# Reading a nanobody interface on a GNAT acetyltransferase

The surface this nanobody covers centers on a helix that mixes charged and hydrophobic side chains, bordered by a stretch near the target's N-terminus. The target is an acetyltransferase (GNAT) domain-containing protein from Bacillales. All structures and binding outcomes here are computed, and none is measured.

Target sequence: MVQITNKLDNLNWNELESVFLSAGWKKHKKDLLIRVFLASSFVAIAYEEGKIVGCGRVLSDGEMYACVYDVVIHSEYQGKGIGKAIMSNILSELKDIPFVHLTATTGNELFYTKLGLKKHNTAMARSLNPEYTNEYLSNF

Starting nanobody: QVQLQESGGGLVQAGGSLRLSCAASGNTSSINAMGWYRQAPGKEREFVAAINRDGSTGYADSVKGRFTISRDNAKNTVYLQMNSLKPEDTAVYYCASRPPNYWGQGTQVTVSS

This is the structural model for those sequences.
Amino acid sequence: MVQITNKLDNLNWNELESVFLSAGWKKHKKDLLIRVFLASSFVAIAYEEGKIVGCGRVLSDGEMYACVYDVVIHSEYQGKGIGKAIMSNILSELKDIPFVHLTATTGNELFYTKLGLKKHNTAMARSLNPEYTNEYLSNF
Amino acid sequence: QVQLQESGGGLVQAGGSLRLSCAASGNTSSINAMGWYRQAPGKEREFVAAINRDGSTGYADSVKGRFTISRDNAKNTVYLQMNSLKPEDTAVYYCASRPPNYWGQGTQVTVSS
């Protein structure tokens, strides 16, 4: 049974790092995760039997806009509805924010549309990561 | 728009303690987290510790158990209590905010053997 908390108290940062590593996110080192999760407006941390199995984090002004980042499920726990539980928690916390956006990884767009998100027709991004640029961005 | 002022640096013998302070002023209501970084001569700046608005903390492995970050929200001030200091802790210590990304001027900590 999955438990979701919005608190970072006594979080096992090594376990969080292993979630990212398991899903192929090798740049999310422990010290970086500490910094970005603590700097987020709020987070969602998913536990199963006392272990971190997934997460997400949000940057928001609390009034007009929010952006969701780092929705990641440990590879051994995927396909169990944990991502839906995380996103449902996040969207509930953001129910009064008029605009919520994110970027999906290739192949996960349908997951988000089933949660009520729609494709943003005029999104623009700049990335200093060449691999991200090659995968997701085009010149126009 | 945010100014960060460090204080409390100095010279201390190995095994000793020191407490750094970082006072934030200006438009501080948007800051979610504050923290400490350090840079030794010839080395890259490295993360030391961070604390968010709710008091949750995180530490680099090299300082965990010896350093404690804390926050006084009424004073918009963050503290770094540094115990069991080692010569390897010698560095300029910088306070930083996240978001927005502001830096202090730095305060020198020197640990003599």

Residues are numbered sequentially along each chain, without an antibody numbering scheme. At the start, the binder's framework lays F47 against target D31, I34 and R35, rests Y37 on target R35, and pairs D61 with target K30 in a salt bridge. Each candidate is built on, and compared with, the best design so far, called the reference.

## 1. S56A

Is S56A likely to reinforce the interaction with the target? Yes, it is predicted to.

In CDR2, S56 rests against target L8 and hydrogen-bonds to target D9. Alanine gives up the bond but keeps the leucine contact, suggesting that a small nonpolar group suits this spot. Elsewhere, binder N32 trades its packing against target A39 for a hydrogen bond to the backbone of target S40. The change is carried forward.

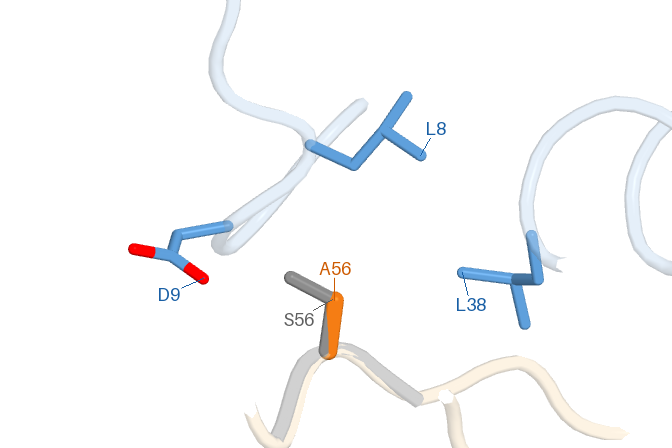
S56A beside target L8, D9 and L38, with the old side chain gray, the new one orange and target residues blue. Throughout, dashed lines are the polar contacts of just the one model drawn; some don't hold up in repeat predictions, and the text doesn't count them.

## 2. G58W

Compared with the reference, does the G58W candidate bind better? No, predicted binding declines sharply.

G58 in CDR2 only grazes target W13, I34 and L38. With tryptophan there, the binder cannot be placed reliably. Glycine probably lets the backbone lie close to this hydrophobic patch, leaving no room for a ring. The reference stands.

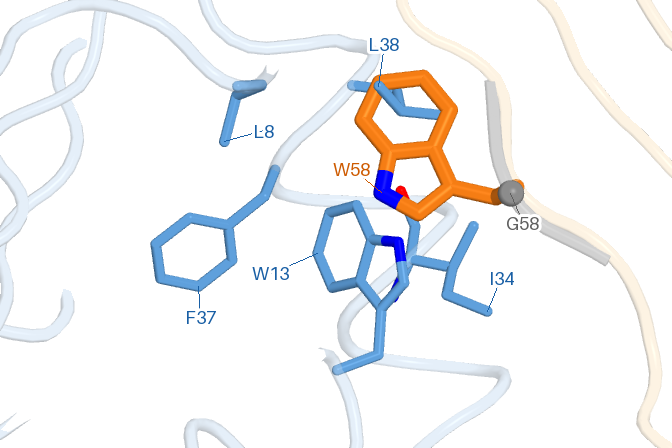
G58W laid onto the earlier design's pose, with target L8, W13, I34, F37 and L38.

## 3. N32R and A33S

Is binding gained or reduced with N32R and A33S? Gained, in the prediction.

In CDR1, N32 hydrogen-bonds to the backbone of target A39 and S40. The longer arginine lies against target A39 and S41, and hydrogen-bonds to target S41 and the backbone of target S60. Serine at binder position 33 keeps alanine's contact with target A39 and adds L38. Either change could supply the gain, and both enter the reference.

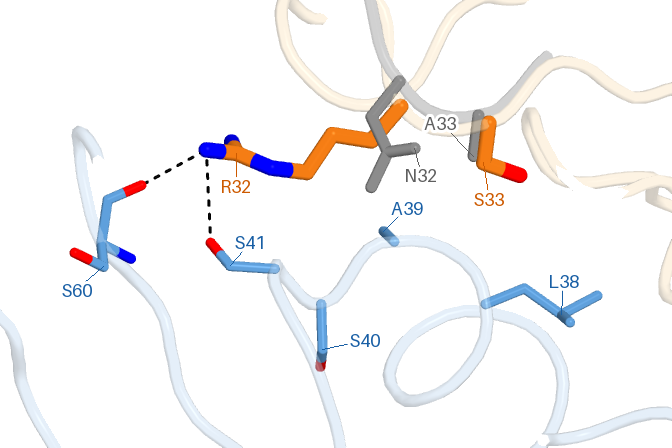
N32R and A33S with target L38, A39, S40, S41 and S60.

## 4. G58Y and Y59W

Do G58Y and Y59W improve affinity for the target? No, predicted affinity drops steeply.

Binder G58 skims target W13, I34 and L38, while Y59 lightly touches target D31 and I34. Enlarging both leaves no trustworthy binding arrangement. Crowding at position 58 would fit the G58W result, though Y59W may contribute. Neither is kept.

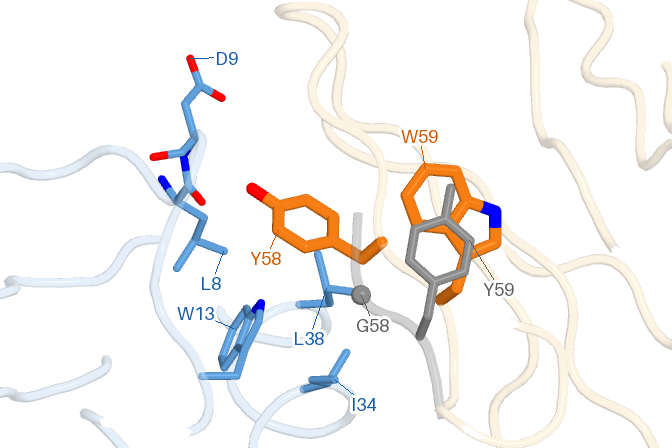
G58Y and Y59W with target L8, D9, W13, I34 and L38.

## 5. S33A, A56M and G58Y

Are S33A, A56M and G58Y likely to reinforce the interaction? No, they are predicted to undermine it severely.

In the reference, S33 meets target L38 and A39, and A56 meets target L8. The candidate has no dependable pose from which to read new contacts. Replacing G58 is again a suspect, but methionine may also be too long, and the effects cannot be separated. All three are dropped.

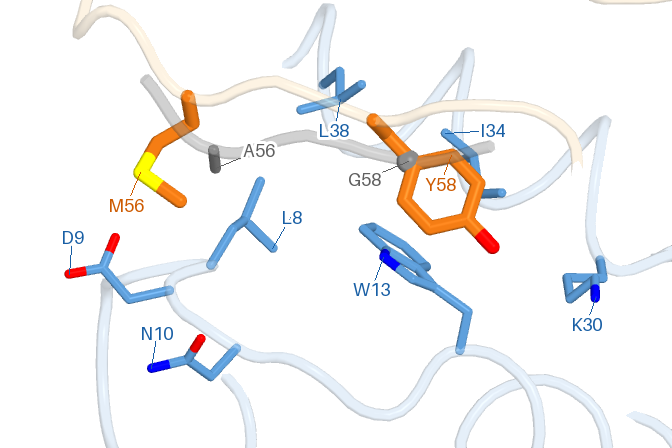
G58Y and A56M with target L8, D9, N10, W13, K30, I34 and L38.

## 6. T57V

Does the T57V candidate bind better than the reference? No, modelled binding is about on a par.

This CDR2 residue hydrogen-bonds to target W13 through its own backbone, and the similarly shaped valine keeps that bond. The threonine hydroxyl therefore seems dispensable. Binder R32 loses its packing against target S41 at no evident cost. The reference keeps T57.

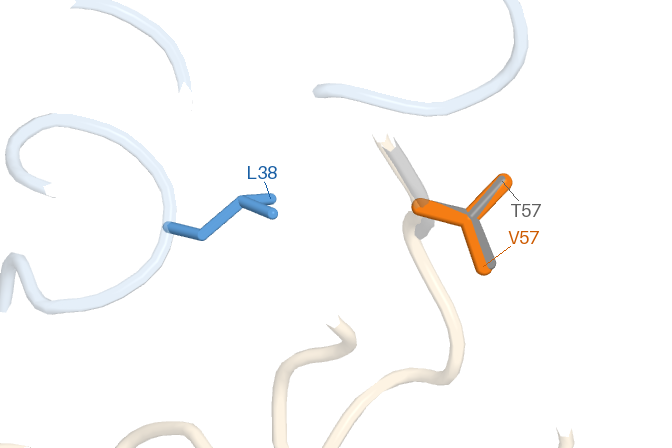
T57V with target L38.

## 7. A56L

Is binding gained or reduced with A56L? Greatly reduced, by the prediction.

Binder A56 fits against target L8, whereas leucine leaves the binder without a convincing placement. Since alanine outperforms serine and leucine fares far worse than alanine, the site appears to welcome a nonpolar side chain only if it is small. A56 stays.

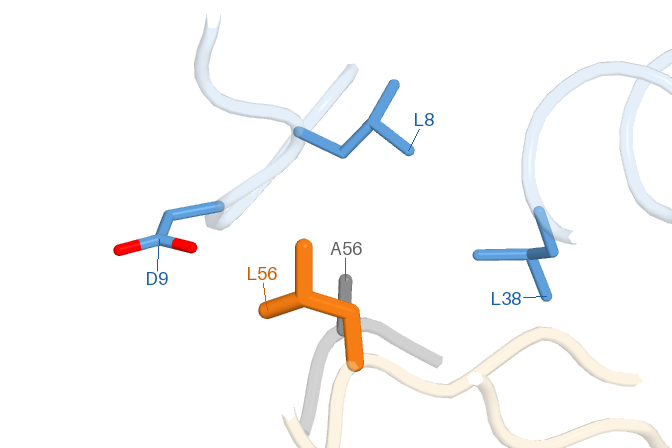
A56L with target L8, D9 and L38.

## 8. D54E and P100V

Do D54E and P100V improve affinity? Yes, computed affinity improves.

In CDR2, either acid at position 54 only brushes target D9. In CDR3, neither proline nor valine at position 100 holds a lasting target contact. The new contact is elsewhere, between binder R98 and target A39. Removing proline may let CDR3 settle differently, but neither change is tested alone. Both are carried forward.

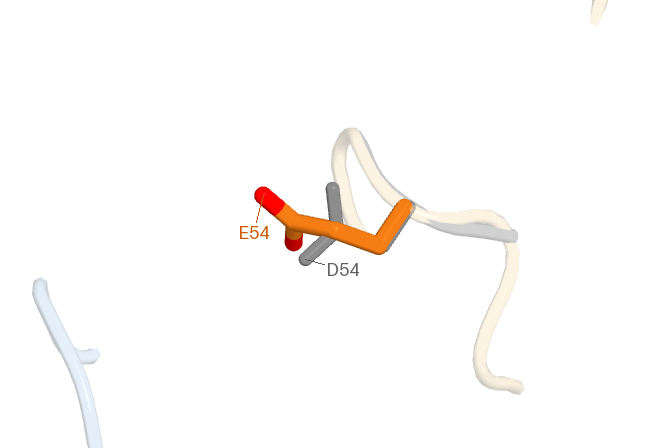
D54E, with no target residue close enough to be drawn.

## 9. S33W, Y59V and R98E

Is the interaction likely to be reinforced by S33W, Y59V and R98E? No, it is expected to weaken.

Binder S33 now touches only target L38, while tryptophan spans target R35, L38 and A39. R98E removes a positive charge near target R35 but loosens the contact with A39, and V59 retains only a faint touch on target I34. Binder Y37 switches from packing to hydrogen bonding with target R35, and R32 stops packing against target S41. The losses may outweigh the gains, though the contacts single out no cause. The reference is unchanged.

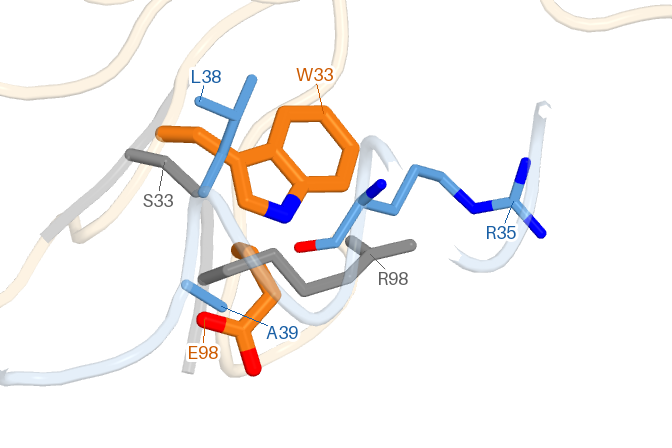
S33W and R98E with target R35, L38 and A39.

## 10. Y59Q

Set against the reference, does Y59Q improve binding? No, predicted binding is much the same.

Tyrosine and glutamine alike make only glancing contact with target D31 and I34, so the ring probably adds little. Binder R32 again loses its packing against target S41. Y59 remains.

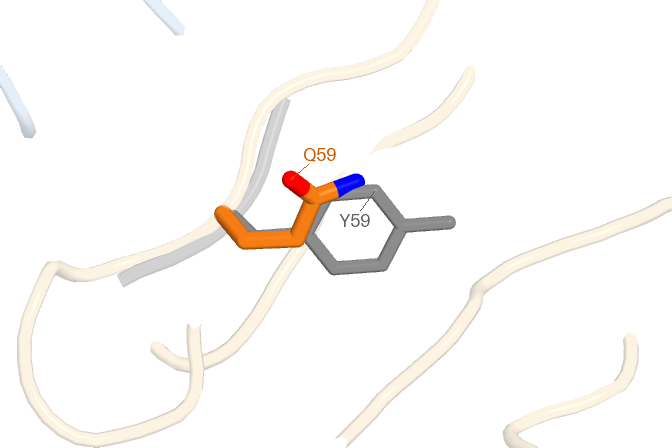
Y59Q, with no target residue near enough to appear.

## 11. E54N and T57E

Is binding gained or reduced with E54N and T57E? Predicted binding is reduced by a wide margin.

Binder position 54 still just grazes target D9. Position 57, however, loses its backbone hydrogen bond to target W13, and the glutamate merely skims target W13 and L38. A charge beside these hydrophobic residues may displace the backbone, though E54N could share the blame. Both are discarded.

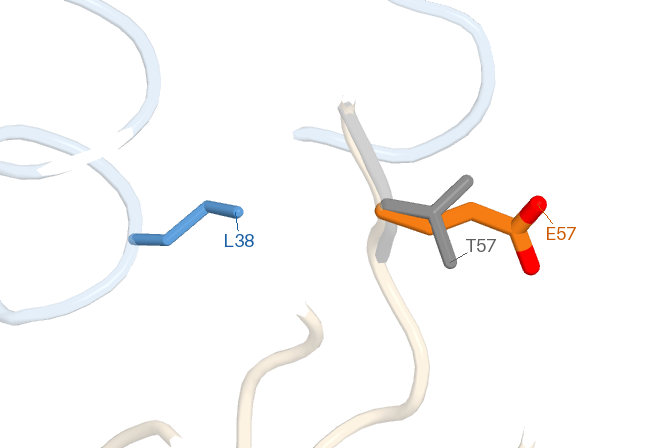
T57E with target L38.

## 12. R32G and T57D

Do R32G and T57D improve affinity? No, modelled affinity drops.

Glycine surrenders the arginine's contacts with target A39, S41 and S60, leaving a light touch on target L38. Binder D57 keeps the backbone bond to target W13, so an acid here does not necessarily break it. Losing arginine is the more visible explanation, but aspartate may carry its own cost. Neither change is adopted.

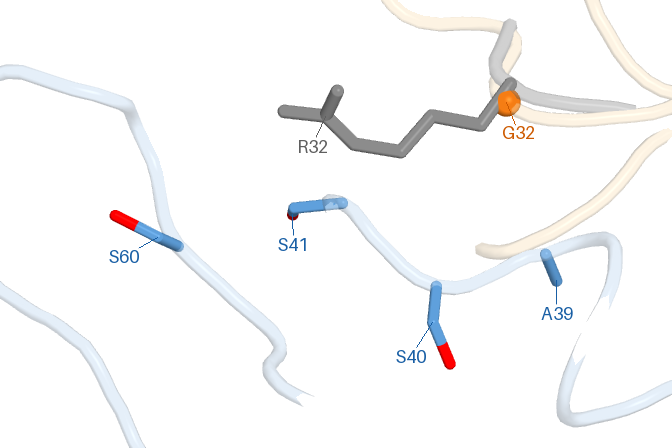
R32G with target A39, S40, S41 and S60.

## 13. T57Y, R98L and N101P

Are T57Y, R98L and N101P likely to reinforce the interaction? Yes, a stronger interaction is predicted.

Binder R98 touches target A39 but holds its positive charge close to target R35. Leucine nestles against both, plausibly replacing repulsion with nonpolar contact along the target arginine's carbon chain. Y57 preserves the backbone bond to target W13, and CDR3 position 101 has no persistent target contact before or after. Credit belongs to the three changes together, and all join the reference.

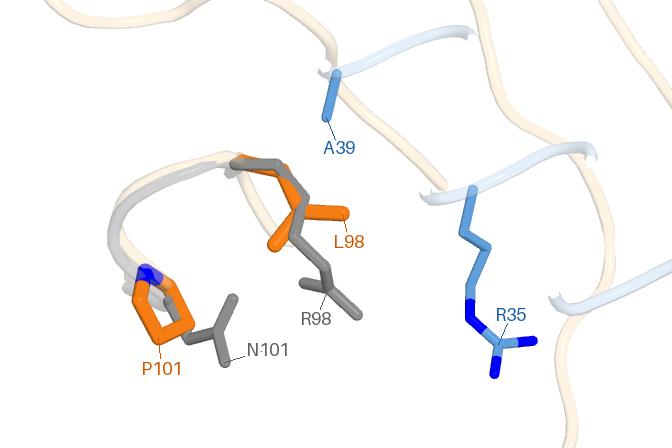
R98L and N101P with target R35 and A39.

## 14. N52V

Does the N52V candidate improve on the reference's binding? No, computed binding declines steeply.

Both side chains at this CDR2 position lie against target L38, so the contacts do not explain the result. Asparagine may support the loop's shape in a way that branched, nonpolar valine cannot. N52 is retained.

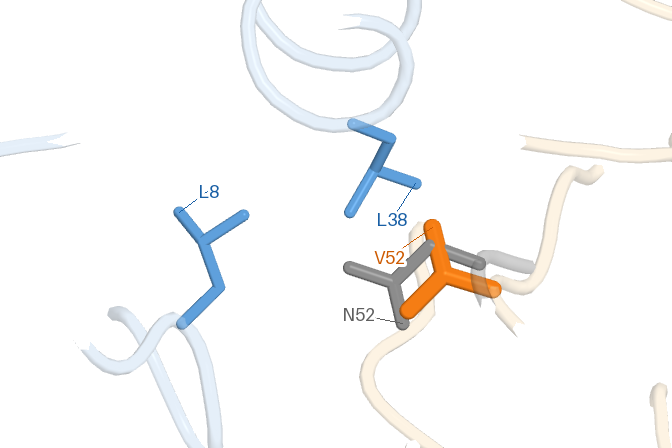
N52V with target L8 and L38.

## 15. A56G and G58A

Is binding gained or reduced with A56G and G58A? It is predicted to be heavily reduced.

The changes remove the methyl group that meets target L8 and add one close to target W13, I34 and L38. No reliable complex emerges. Even alanine may be too large at binder position 58, although lost packing or added flexibility at 56 could also account for the result. The reference holds.

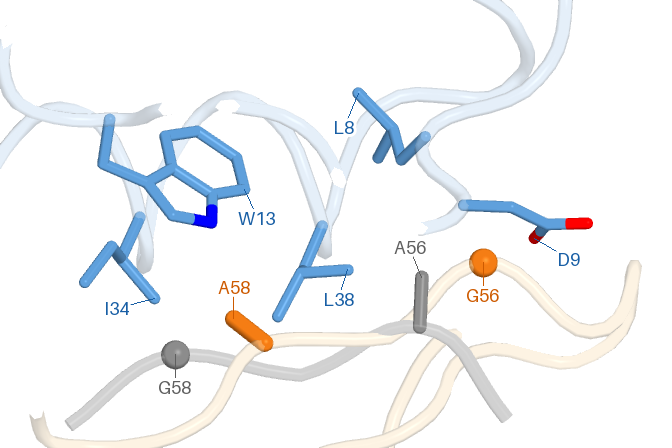
G58A and A56G with target L8, D9, W13, I34 and L38.

## 16. R32N, S33R and E54R

Do R32N, S33R and E54R improve affinity? No, expected affinity falls sharply.

In the current reference, R32 rests on target A39, S33 rests on target L38, and E54 grazes target D9. The candidate's placement is too uncertain to assign contacts. Arginine at binder position 33 might crowd the helix or repel target R35, but its effect is not isolated. None of the changes is kept.

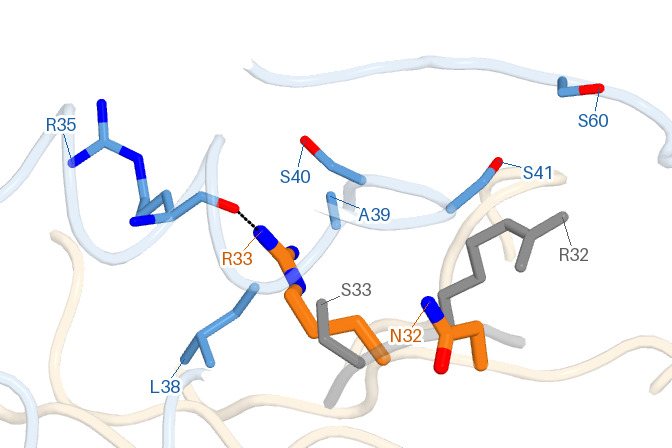
R32N and S33R with target R35, L38, A39, S40, S41 and S60.

## The resulting design

The best design overall is candidate 13, which carries N32R, A33S, D54E, S56A, T57Y, R98L, P100V and N101P. It is predicted to bind far better than the starting nanobody, and its interface is modelled with confidence.

Final sequence: QVQLQESGGGLVQAGGSLRLSCAASGNTSSIRSMGWYRQAPGKEREFVAAINREGAYGYADSVKGRFTISRDNAKNTVYLQMNSLKPEDTAVYYCASLPVPYWGQGTQVTVSS

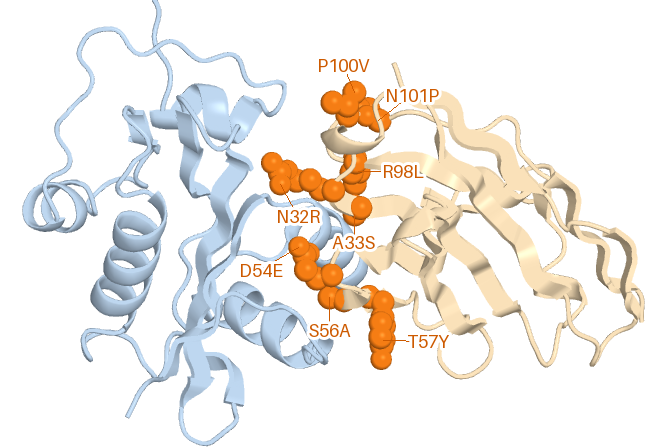
The whole final complex, with the target pale blue, the binder pale orange and side chains that differ from the start as orange spheres.

## What this target wants from a binder

The predictions favor a binder that covers the target helix from K30 to A39. Aromatic F47 and Y37 meet target R35, with F47 also covering target D31 and I34, and acidic D61 pairs with target K30. These framework positions are never varied, so alternatives remain untested.

In CDR2, the predictions favor a close fit: small, nonpolar A56 against target L8, N52 against target L38, and glycine at 58. Position 57 accepts several side chains, with its backbone bond to target W13 present in every favored design.

In CDR1 and CDR3, they favor long R32 over target A39, small S33 against target L38, and uncharged, hydrophobic L98 against target R35 and A39. Each arrives alongside other changes, so these preferences are less certain.

The clearest changes to avoid are leucine at binder position 56, valine at 52 and tryptophan at 58, and every other candidate that replaces G58 also fares far worse. A hydrophobic patch on the target does not by itself mean that a larger or greasier side chain will improve predicted binding.